Target, human FERM domain-containing protein 4A (FRMD4A): RRCQVHLLDDRKLELLVQPKLLAKELLDLVASHFNLKEKEYFGIAFTDETGHLNWLQLDRRVLEHDFPKKSGPVVLYFCVRFYIESISYLKDNATIELFFLNAKSCIYKELIDVDSEVVFELASYILQEAKGDFSSNEVVRSDLKKLPALPTQALKEHPSLAYCEDRVIEHYKKLNGQTRGQAIVNYMSIVESLPTYGVHYYAVKDKQGIPWWLGLSYKGIFQYDYHDKVKPRKIFQWRQLENLYFREKKFSVEVHDPRRASVTRRTFGHSGIAVHTWYACPALIKSIWAMAISQHQFYLDRK

Starting binder, a 127-residue nanobody: DVQLVESGGGLVQPGGSLRLSCAASGFTFSSYTVGWFRQAPGKEREFIGAIYGSGGSTYYAVSEKGRFTISRDNSKNTLYLQMNSLRPEDTAVYYCAKSEYDIIYKIGGRTYYMDVWGQGTLVTVSS

Modelled complex:
């Protein structure tokens, strides 16, 4: 079957995938293209028929996944699946550069919530990394048209493109003499501080039908008000969790809460145990389940 | 009406064997995870093991591996616990329970959330 793997550097890898090819083998092929050794942070994703992002399971064959029923090649995305606190924990420059490319893509596609002034500062680091030191206003304006540095939402919040460009130039002038590597580190330091960075968000409902965001990361499982992806309402760290539960349209977590021991509803052997349940369509619940398990396994591997 | 009814408890000597049964009714038995728990006097309820509806995979508490075997007969809507090499510390009320879930992923913990419990059957291991 023909497959297109979209790479983080805007290139596409076109492949004829054989029925026996494992997802791990595809990931290894893509990783070798980048001389990437630290493959554990990355995955191959696709958009399913319902529009939800899913990840290839490394122990399964690529062609056994539920791709959209369309003519043409299967579209796959190589991207960061497992985020960490800081790129300073990464051992190889190839890994750091891929995290940088991934972060730039997320900011440009507006997947990360970020204030306009922060966007302008980030754009200055993109220019420093790609073009070196500031030379002139006209060169910067030309370069900003060519680079995916300014997401549409940031441009719309201000009176003109020229205003936004001038803000970027102000930040960029301060960077004179920074190396490419310093620009990457500074860019990533800012992005890593953003509250929505590194969280996989899912739209769910509770038993009463009230909508929430459920966030999954190596830190745990987070419940957010539907209108506030930034500050979680509830935090379920992995060490607090006892069990995860899955059936059809529901996903539940079981937590130990010592404070609830005095008010726990009587059940045999249950003391201080609370269960929290969320609902979504079966396809989305499957995605949440797969991500939750993989994130917990990643958490265990880093301990 | 979802019901779980345990049977097969009783007095047995140390080193003996006992098979417990749990008759299930009021739900599609084959579609749900079911399991065994026990509670010794004065102690918290302890997980023994569970068997998934899909595929029949079993999980056991680490301490019970090797002596106890969980099985199910979906044609009879019955869950079984085979206990061998019984010891006085196995004296407890044994419960079967049903999860409202098909699949459970264990992170930590020594117990599972179950939505329906049987009344229990007493096993006494004494000389």
């Amino acid at each position: 079957r023909r497959c297109q793997v979209h790479l983080l550097d805007d290139r596409k890898l076109e492949l004829l995938v054989q029925p026996k090819l494992l997802a791990k083998e595809l990931l290894d092929l893509v990783a070798s293209h980048f001389n990437l050794k630290e493959k554990e942070y990355f995955g191959i994703a696709f958009t399913d028929e319902t529009g939800h992002l899913n990840w290839l399971q490394l122990d399964r064959r690529v062609l056994e996944h539920d791709f959209p029923k369309k003519s043409g090649p299967v579209v796959l995305y190589f991207c960061v699946r497992f985020y960490i606190e800081s790129i300073s924990y990464l051992k190889d420059n190839a890994t750091i550069e891929l995290f940088f490319l991934n972060a730039k893509s997320c900011i440009y596609k507006e997947l990360i919530d970020v204030d306009s002034e922060v966007v302008f500062e980030l754009a200055s680091y993109i220019l420093q990394e790609a073009k070196g030191d500031f030379s002139s206003n006209e060169v910067v304006r030309s370069d900003l048209k060519k680079l995916p540095a300014l997401p549409t939402q940031a441009l719309k919040e201000h009176p003109s493109l020229a205003y936004c460009e001038d803000r970027v130039i102000e930040h960029y002038k301060k960077l004179n003499g920074q190396t490419r590597g310093q620009a990457i580190v500074n860019y990533m330091s800012i992005v890593e501080s953003l509250p929505t960075y590194g969280v996989h968000y899912y739209a769910v409902k509770d038993k009463q039908g009230i909508p929430w965001w459920l966030g999954l990361s190596y830190k745990g499982i987070f419940q957010y008000d539907y209108h506030d992806k930034v500050k979680p309402r509830k935090i379920f760290q992995w060490r607090q969790l006892e069990n995860l539960y899955f059936r059809e349209k529901k996903f539940s977590v079981e937590v130990h809460d010592p404070r609830r021991a005095s008010v726990t509803r009587r059940t045999f052997g249950h003391s201080g145990i609370a269960v929290h349940t969320w609902y979504a369509c079966p396809a989305l619940i499957k995605s949440i389940w797969a991500m939750a398990i993989s994130q917990h396994q990643f958490y265990l591997d880093r301990k | 009406d979802v019901q779980l009814v345990e049977s097969g408890g009783g007095l047995v000597q140390p080193g003996g064997s006992l098979r417990l049964s749990c008759a299930a009714s009021g739900f599609t038995f084959s579609s749900y995870t079911v399991g065994w728990f026990r509670q010794a006097p004065g102690k918290e309820r302890e997980f023994i093991g569970a068997i998934y509806g899909s595929g029949g995979s079993t999980y056991y508490a680490v301490s019970e591996k090797g002596r106890f075997t969980i099985s199910r007969d979906n044609s009879k809507n019955t869950l079984y616990l085979q206990m061998n090499s019984l010891r006085p510390e196995d004296t407890a009320v044994y419960y079967c329970a049903k999860s409202e879930y098909d699949i459970i992923y264990k992170i930590g913990g020594r117990t599972y959330y179950m939505d329906v419990w049987g009344q229990g059957t007493l096993v006494t291991v004494s000389s």

The site on the target centred on a strand running from E242 to R247, with an acidic residue at one end, a basic one at the other, and L244, Y245 and F246 in between. Nearby helical residues W289, I293 and H296 offered more aromatic and aliphatic surface.

Numbering is sequential along each chain and follows no antibody scheme. Here, positions up to 127 belong to the binder and those above 200 to the target. All structures and outcomes were computed, so experiments might show something different.

## Variant 1: Changing CDR3 aromatics

After E100W, Y101E, I104V and Y113N, the predicted interface was as poor as before. These edits moved an acidic group along CDR3, added a tryptophan, shortened an isoleucine and removed two tyrosines. Neither design could be placed reliably on the target, so there were no contacts to compare. The starting design remained the parent sequence, the base for further edits.

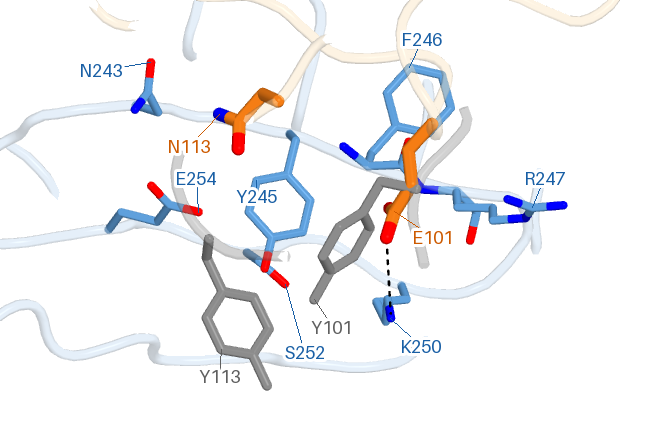
Binder edits Y101E and Y113N near target Y245, F246, R247 and K250, with old side chains gray, new ones orange and target residues blue. Each close-up shows one of several predicted models, with close polar atoms joined by dashes; a bond that most other predictions lack is treated as absent in the text.

## Variant 2: Polar residues in CDR3

The binder bearing E100Q, K106T, I107S and Y113K was predicted to engage the target as poorly as the parent sequence. Trading an isoleucine and a tyrosine for more polar residues, while neutralizing two other positions, still left its placement uncertain. The edits were dropped.

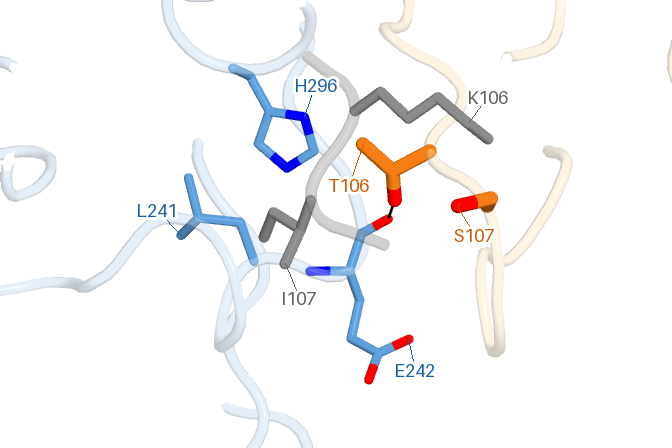
I107S and K106T near target L241, E242 and H296, with the old binder overlaid on the new pose.

## Variant 3: All three loops

Relative to the parent sequence, T33A, Y52S, S57E and I103Y greatly strengthened the predicted association. A defined pose emerged, in which Y103 in CDR3 formed a backbone-to-backbone hydrogen bond with target F246 and rested against F246 and W289, suitable neighbours for an aromatic ring.

A33 in CDR1 and S52 and E57 in CDR2 made no lasting contact, though they may have influenced loop shape. No single edit could be credited, and all four entered the parent sequence.

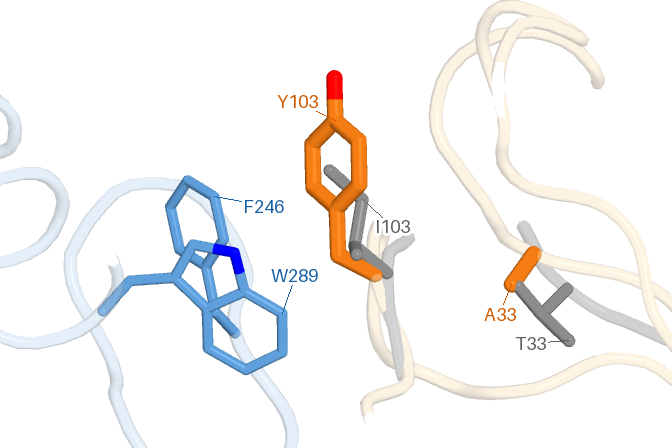
I103Y and T33A, shown with target F246 and W289.

## Variant 4: Aromatic to aliphatic

The modelled interface after Y103I and Y112L was about as stable as before. I103 kept the backbone bond and both packing partners, suggesting that the pose did not require tyrosine there. L112, like Y112, only grazed target N243, Y245 and E254. Elsewhere, the S31 hydrogen bond and D102 salt bridge to target R247 disappeared, as did Y113 packing against Y245, with no evident net cost. The parent sequence stayed unchanged.

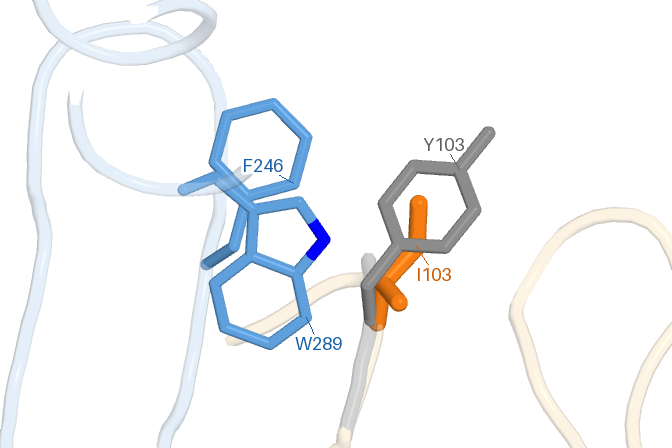
Y103I beside target F246 and W289.

## Variant 5: Redistributing charge

With S31D, E57S and K106L, the binder was predicted to engage the target far less tightly than the parent sequence, and it no longer had a reliable pose. Previously, S31 had made a backbone hydrogen bond with target R247, E57 had had no steady partner, and K106 had brushed E242 and N243. Those modest contacts did not explain so large a loss. The edits were discarded.

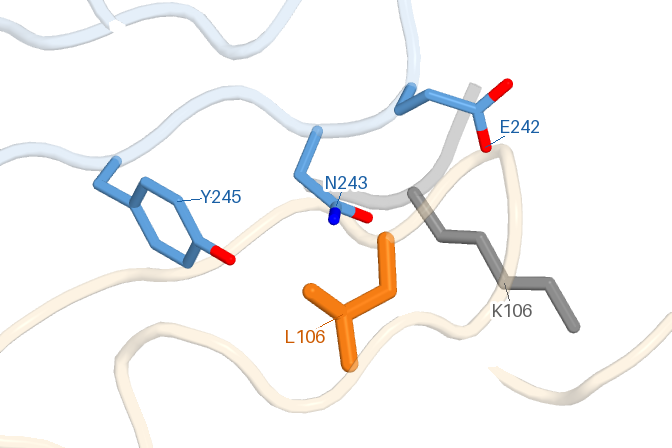
K106L near target E242, N243 and Y245.

## Variant 6: Side-chain size in CDR3

Together, D102E, G109S and Y112L strengthened the computed association relative to the parent sequence. L112 now nestled against target N243 and Y245, which the tyrosine had only skimmed, and binder K106 gained a hydrogen bond to N243. E102 retained the backbone bond to F246 and packing against R247 but lost the salt bridge. S109, like the glycine, touched E242 only lightly.

A closer fit around N243 and Y245 may have supplied the gain, although Y112L had not produced that fit in variant 4. All three edits were carried forward.

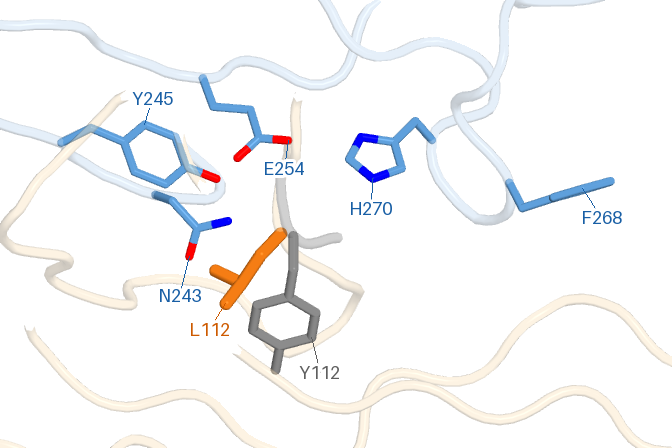
Y112L with target N243, Y245, E254, F268 and H270.

## Variant 7: Aspartates and an arginine

After S31D, E102D and D115R, the interface was predicted to be less stable. D31 kept its backbone bond to target R247 and added a salt bridge, while the shorter D102 held on to F246 but stopped packing against R247. Framework residue E44 picked up contacts with target F268 and G269.

Position 115 had no steady target contact with either charge, so any harm from that reversal was presumably indirect. The contacts did not single out a cause, and the parent sequence was retained.

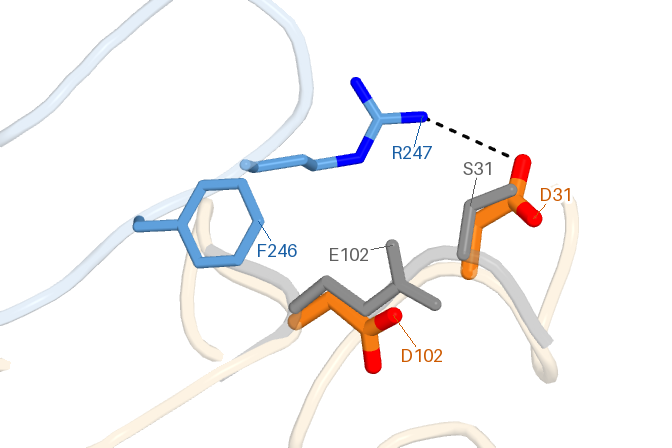
E102D and S31D beside target F246 and R247.

## Variant 8: Aspartates and an isoleucine

The binder bearing S31D, A33I and E102D was expected to engage the target about as tightly as the parent sequence. D31 preserved the backbone bond to target R247, I33 found no regular partner, and D102 both packed against R247 and formed a salt bridge with it.

New contacts arose with target loop residues V263, R265 and G269, but K106 lost its bond to N243 and L112 its packing against Y245. Gains and losses may have cancelled. This variant was not adopted.

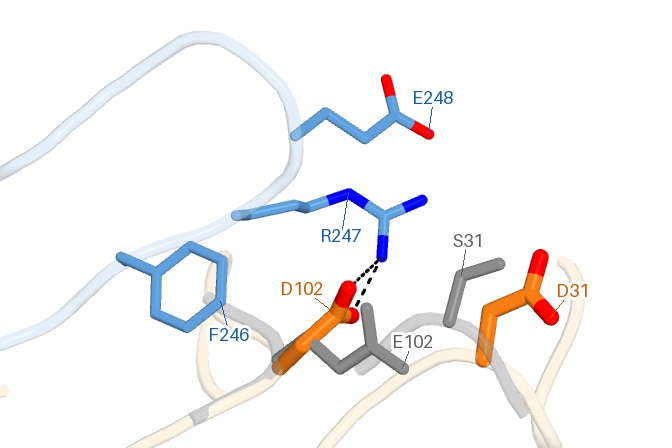
E102D and S31D with target F246, R247 and E248.

## Variant 9: Adding leucine at 106

Relative to the parent sequence, S31D, A33I, E102D and K106L slightly strengthened the predicted association. D31 again kept its backbone bond, I33 made no steady contact, and D102 gained the salt bridge to target R247. L106 gave up the lysine's hydrogen bond to N243 and only grazed E242 and N243, while binder T111 gained packing against E242.

Only K106L separated this design from variant 8, so leucine may have helped the loop settle in this setting, though it had also been part of the large loss in variant 5. All four edits joined the parent sequence.

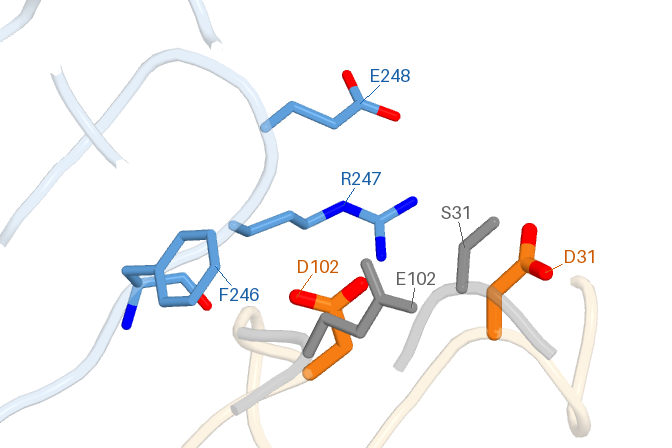
E102D and S31D near target F246, R247 and E248.

## Variant 10: Positions 57 and 102

The modelled interface after E57S and D102E was less stable. Neither residue at 57 held a target contact. E102 kept its backbone bond and packing but lost the salt bridge to target R247, and L112 no longer packed against Y245. New contacts with V263 and N243 evidently did not compensate.

Aspartate, one methylene shorter, may have placed its charge better here. That inference was tentative, since two edits came together and D102E had accompanied a gain in variant 6. Neither edit was kept.

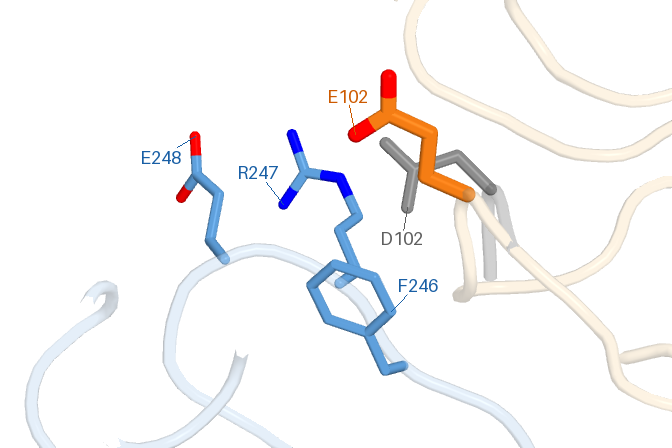
D102E beside target F246, R247 and E248.

## Variant 11: Positions 105, 109 and 111

Carrying Y105E, S109K and T111N, the binder was predicted to engage the target far less tightly than the parent sequence. Y105 had lain against target L244, W289, I293 and H296 and had hydrogen-bonded to H296. E105 kept the backbone bond to L244 but lost H296 entirely, and it put a charge among nonpolar side chains, where shedding water is costly.

K109 lost the backbone bond that S109 had by now formed with E242, whereas N111 preserved the threonine's contacts and also reached I273. Binder D102 lost its backbone pairing with F246, while W117 gained contacts with F268. Y105E seemed the likeliest cause, but was not tested alone. The parent sequence stood.

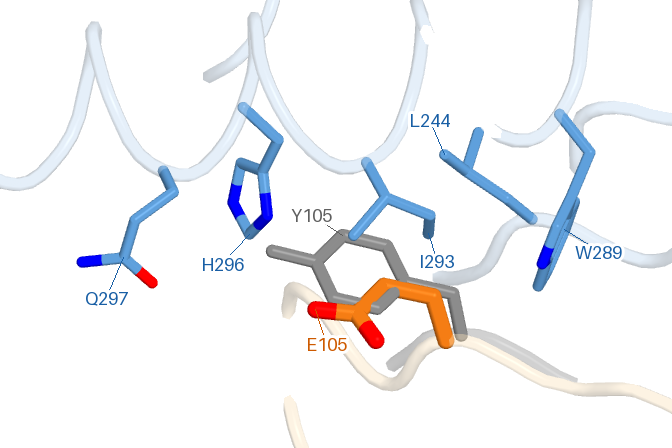
Y105E among target L244, W289, I293, H296 and Q297.

## Variant 12: Positions 57 and 109

Compared with the parent sequence, E57S and S109D left the computed association essentially unaltered. Position 57 still had no steady partner, and D109 made the same hydrogen bond to target E242 as serine had. Because that bond used the backbone, it could plausibly survive even an acidic side chain near an acidic partner. The edits were not carried forward.

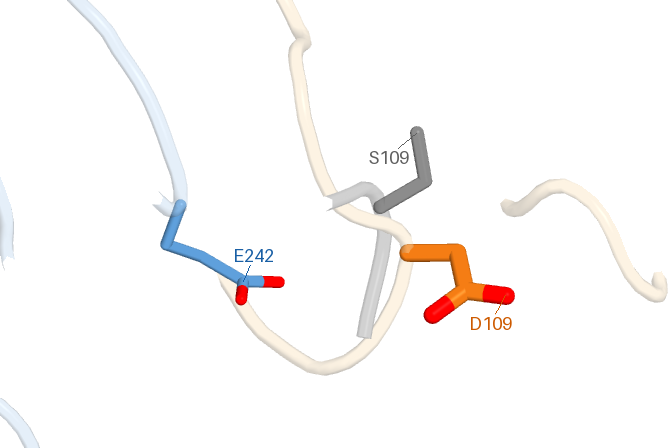
S109D next to target E242.

## Variant 13: Positions 57 and 106

After E57S and L106K, the predicted interface was about as stable as before. S57 made no lasting contact, and K106 skimmed target E242 and N243 just as leucine had. T111 lost its packing against E242, while I104 gained some against N243. Any advantage of leucine at 106 therefore appeared small and dependent on context. The parent sequence was kept.

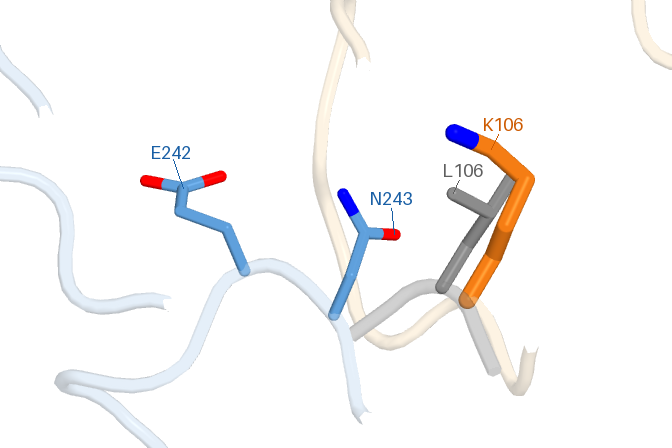
L106K beside target E242 and N243.

## Variant 14: Positions 57, 98 and 115

The binder bearing E57S, K98T and D115R was expected to engage the target about as tightly as the parent sequence. None of these positions contacted the target consistently, before or after. Framework residues E44 and R45 gained contacts with target R266, including a salt bridge from E44, without clear benefit. D115R was thus tolerated in this combination, which cautioned against blaming it alone for variant 7. The edits were set aside.

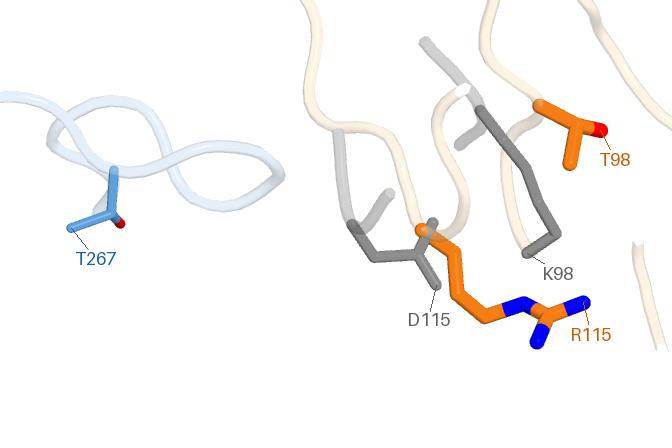
D115R and K98T, shown with target T267.

## What the predictions favored

The best design was variant 9, with far better predicted binding than the start and a moderately confident interface. Its net edits were S31D, T33I, Y52S, S57E, I103Y, K106L, G109S and Y112L.

Final sequence: DVQLVESGGGLVQPGGSLRLSCAASGFTFSDYIVGWFRQAPGKEREFIGAISGSGGETYYAVSEKGRFTISRDNSKNTLYLQMNSLRPEDTAVYYCAKSEYDYIYLIGSRTLYMDVWGQGTLVTVSS

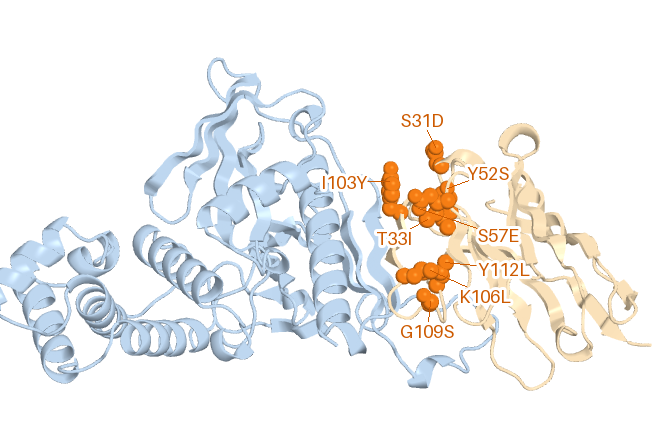
The whole final complex, with the target pale blue, the binder pale orange and side chains that differ from the start as orange spheres.

The predictions favored a CDR3 that paired its backbone with the target strand: D102 and Y103 with F246, Y105 with L244, and I107 and G108 with E242. Aromatic and aliphatic side chains covered the adjoining surface. Tyrosine suited 105, combining nonpolar packing with a hydrogen bond to H296, while 103 accepted tyrosine or isoleucine. I107 lay against W238, L241, L244 and H296, and Y101, I104, L112 and Y113 gathered around Y245, although their individual contributions were not isolated.

Acidic side chains fitted where the target offered a basic partner, with E100 facing K250 and D102 facing R247. Only aspartate at 102 formed that salt bridge. Position 109 accepted serine or aspartate, and 106 leucine or lysine.

The predictions argued against disturbing the backbone pairing and, most plausibly, against placing an acid at 105. Extra framework contacts with the target loop around R265 brought no reliable gain. Edits at positions with little direct contact were tolerated in some combinations and accompanied loss of the pose in another, so they were best judged afresh in each parent sequence.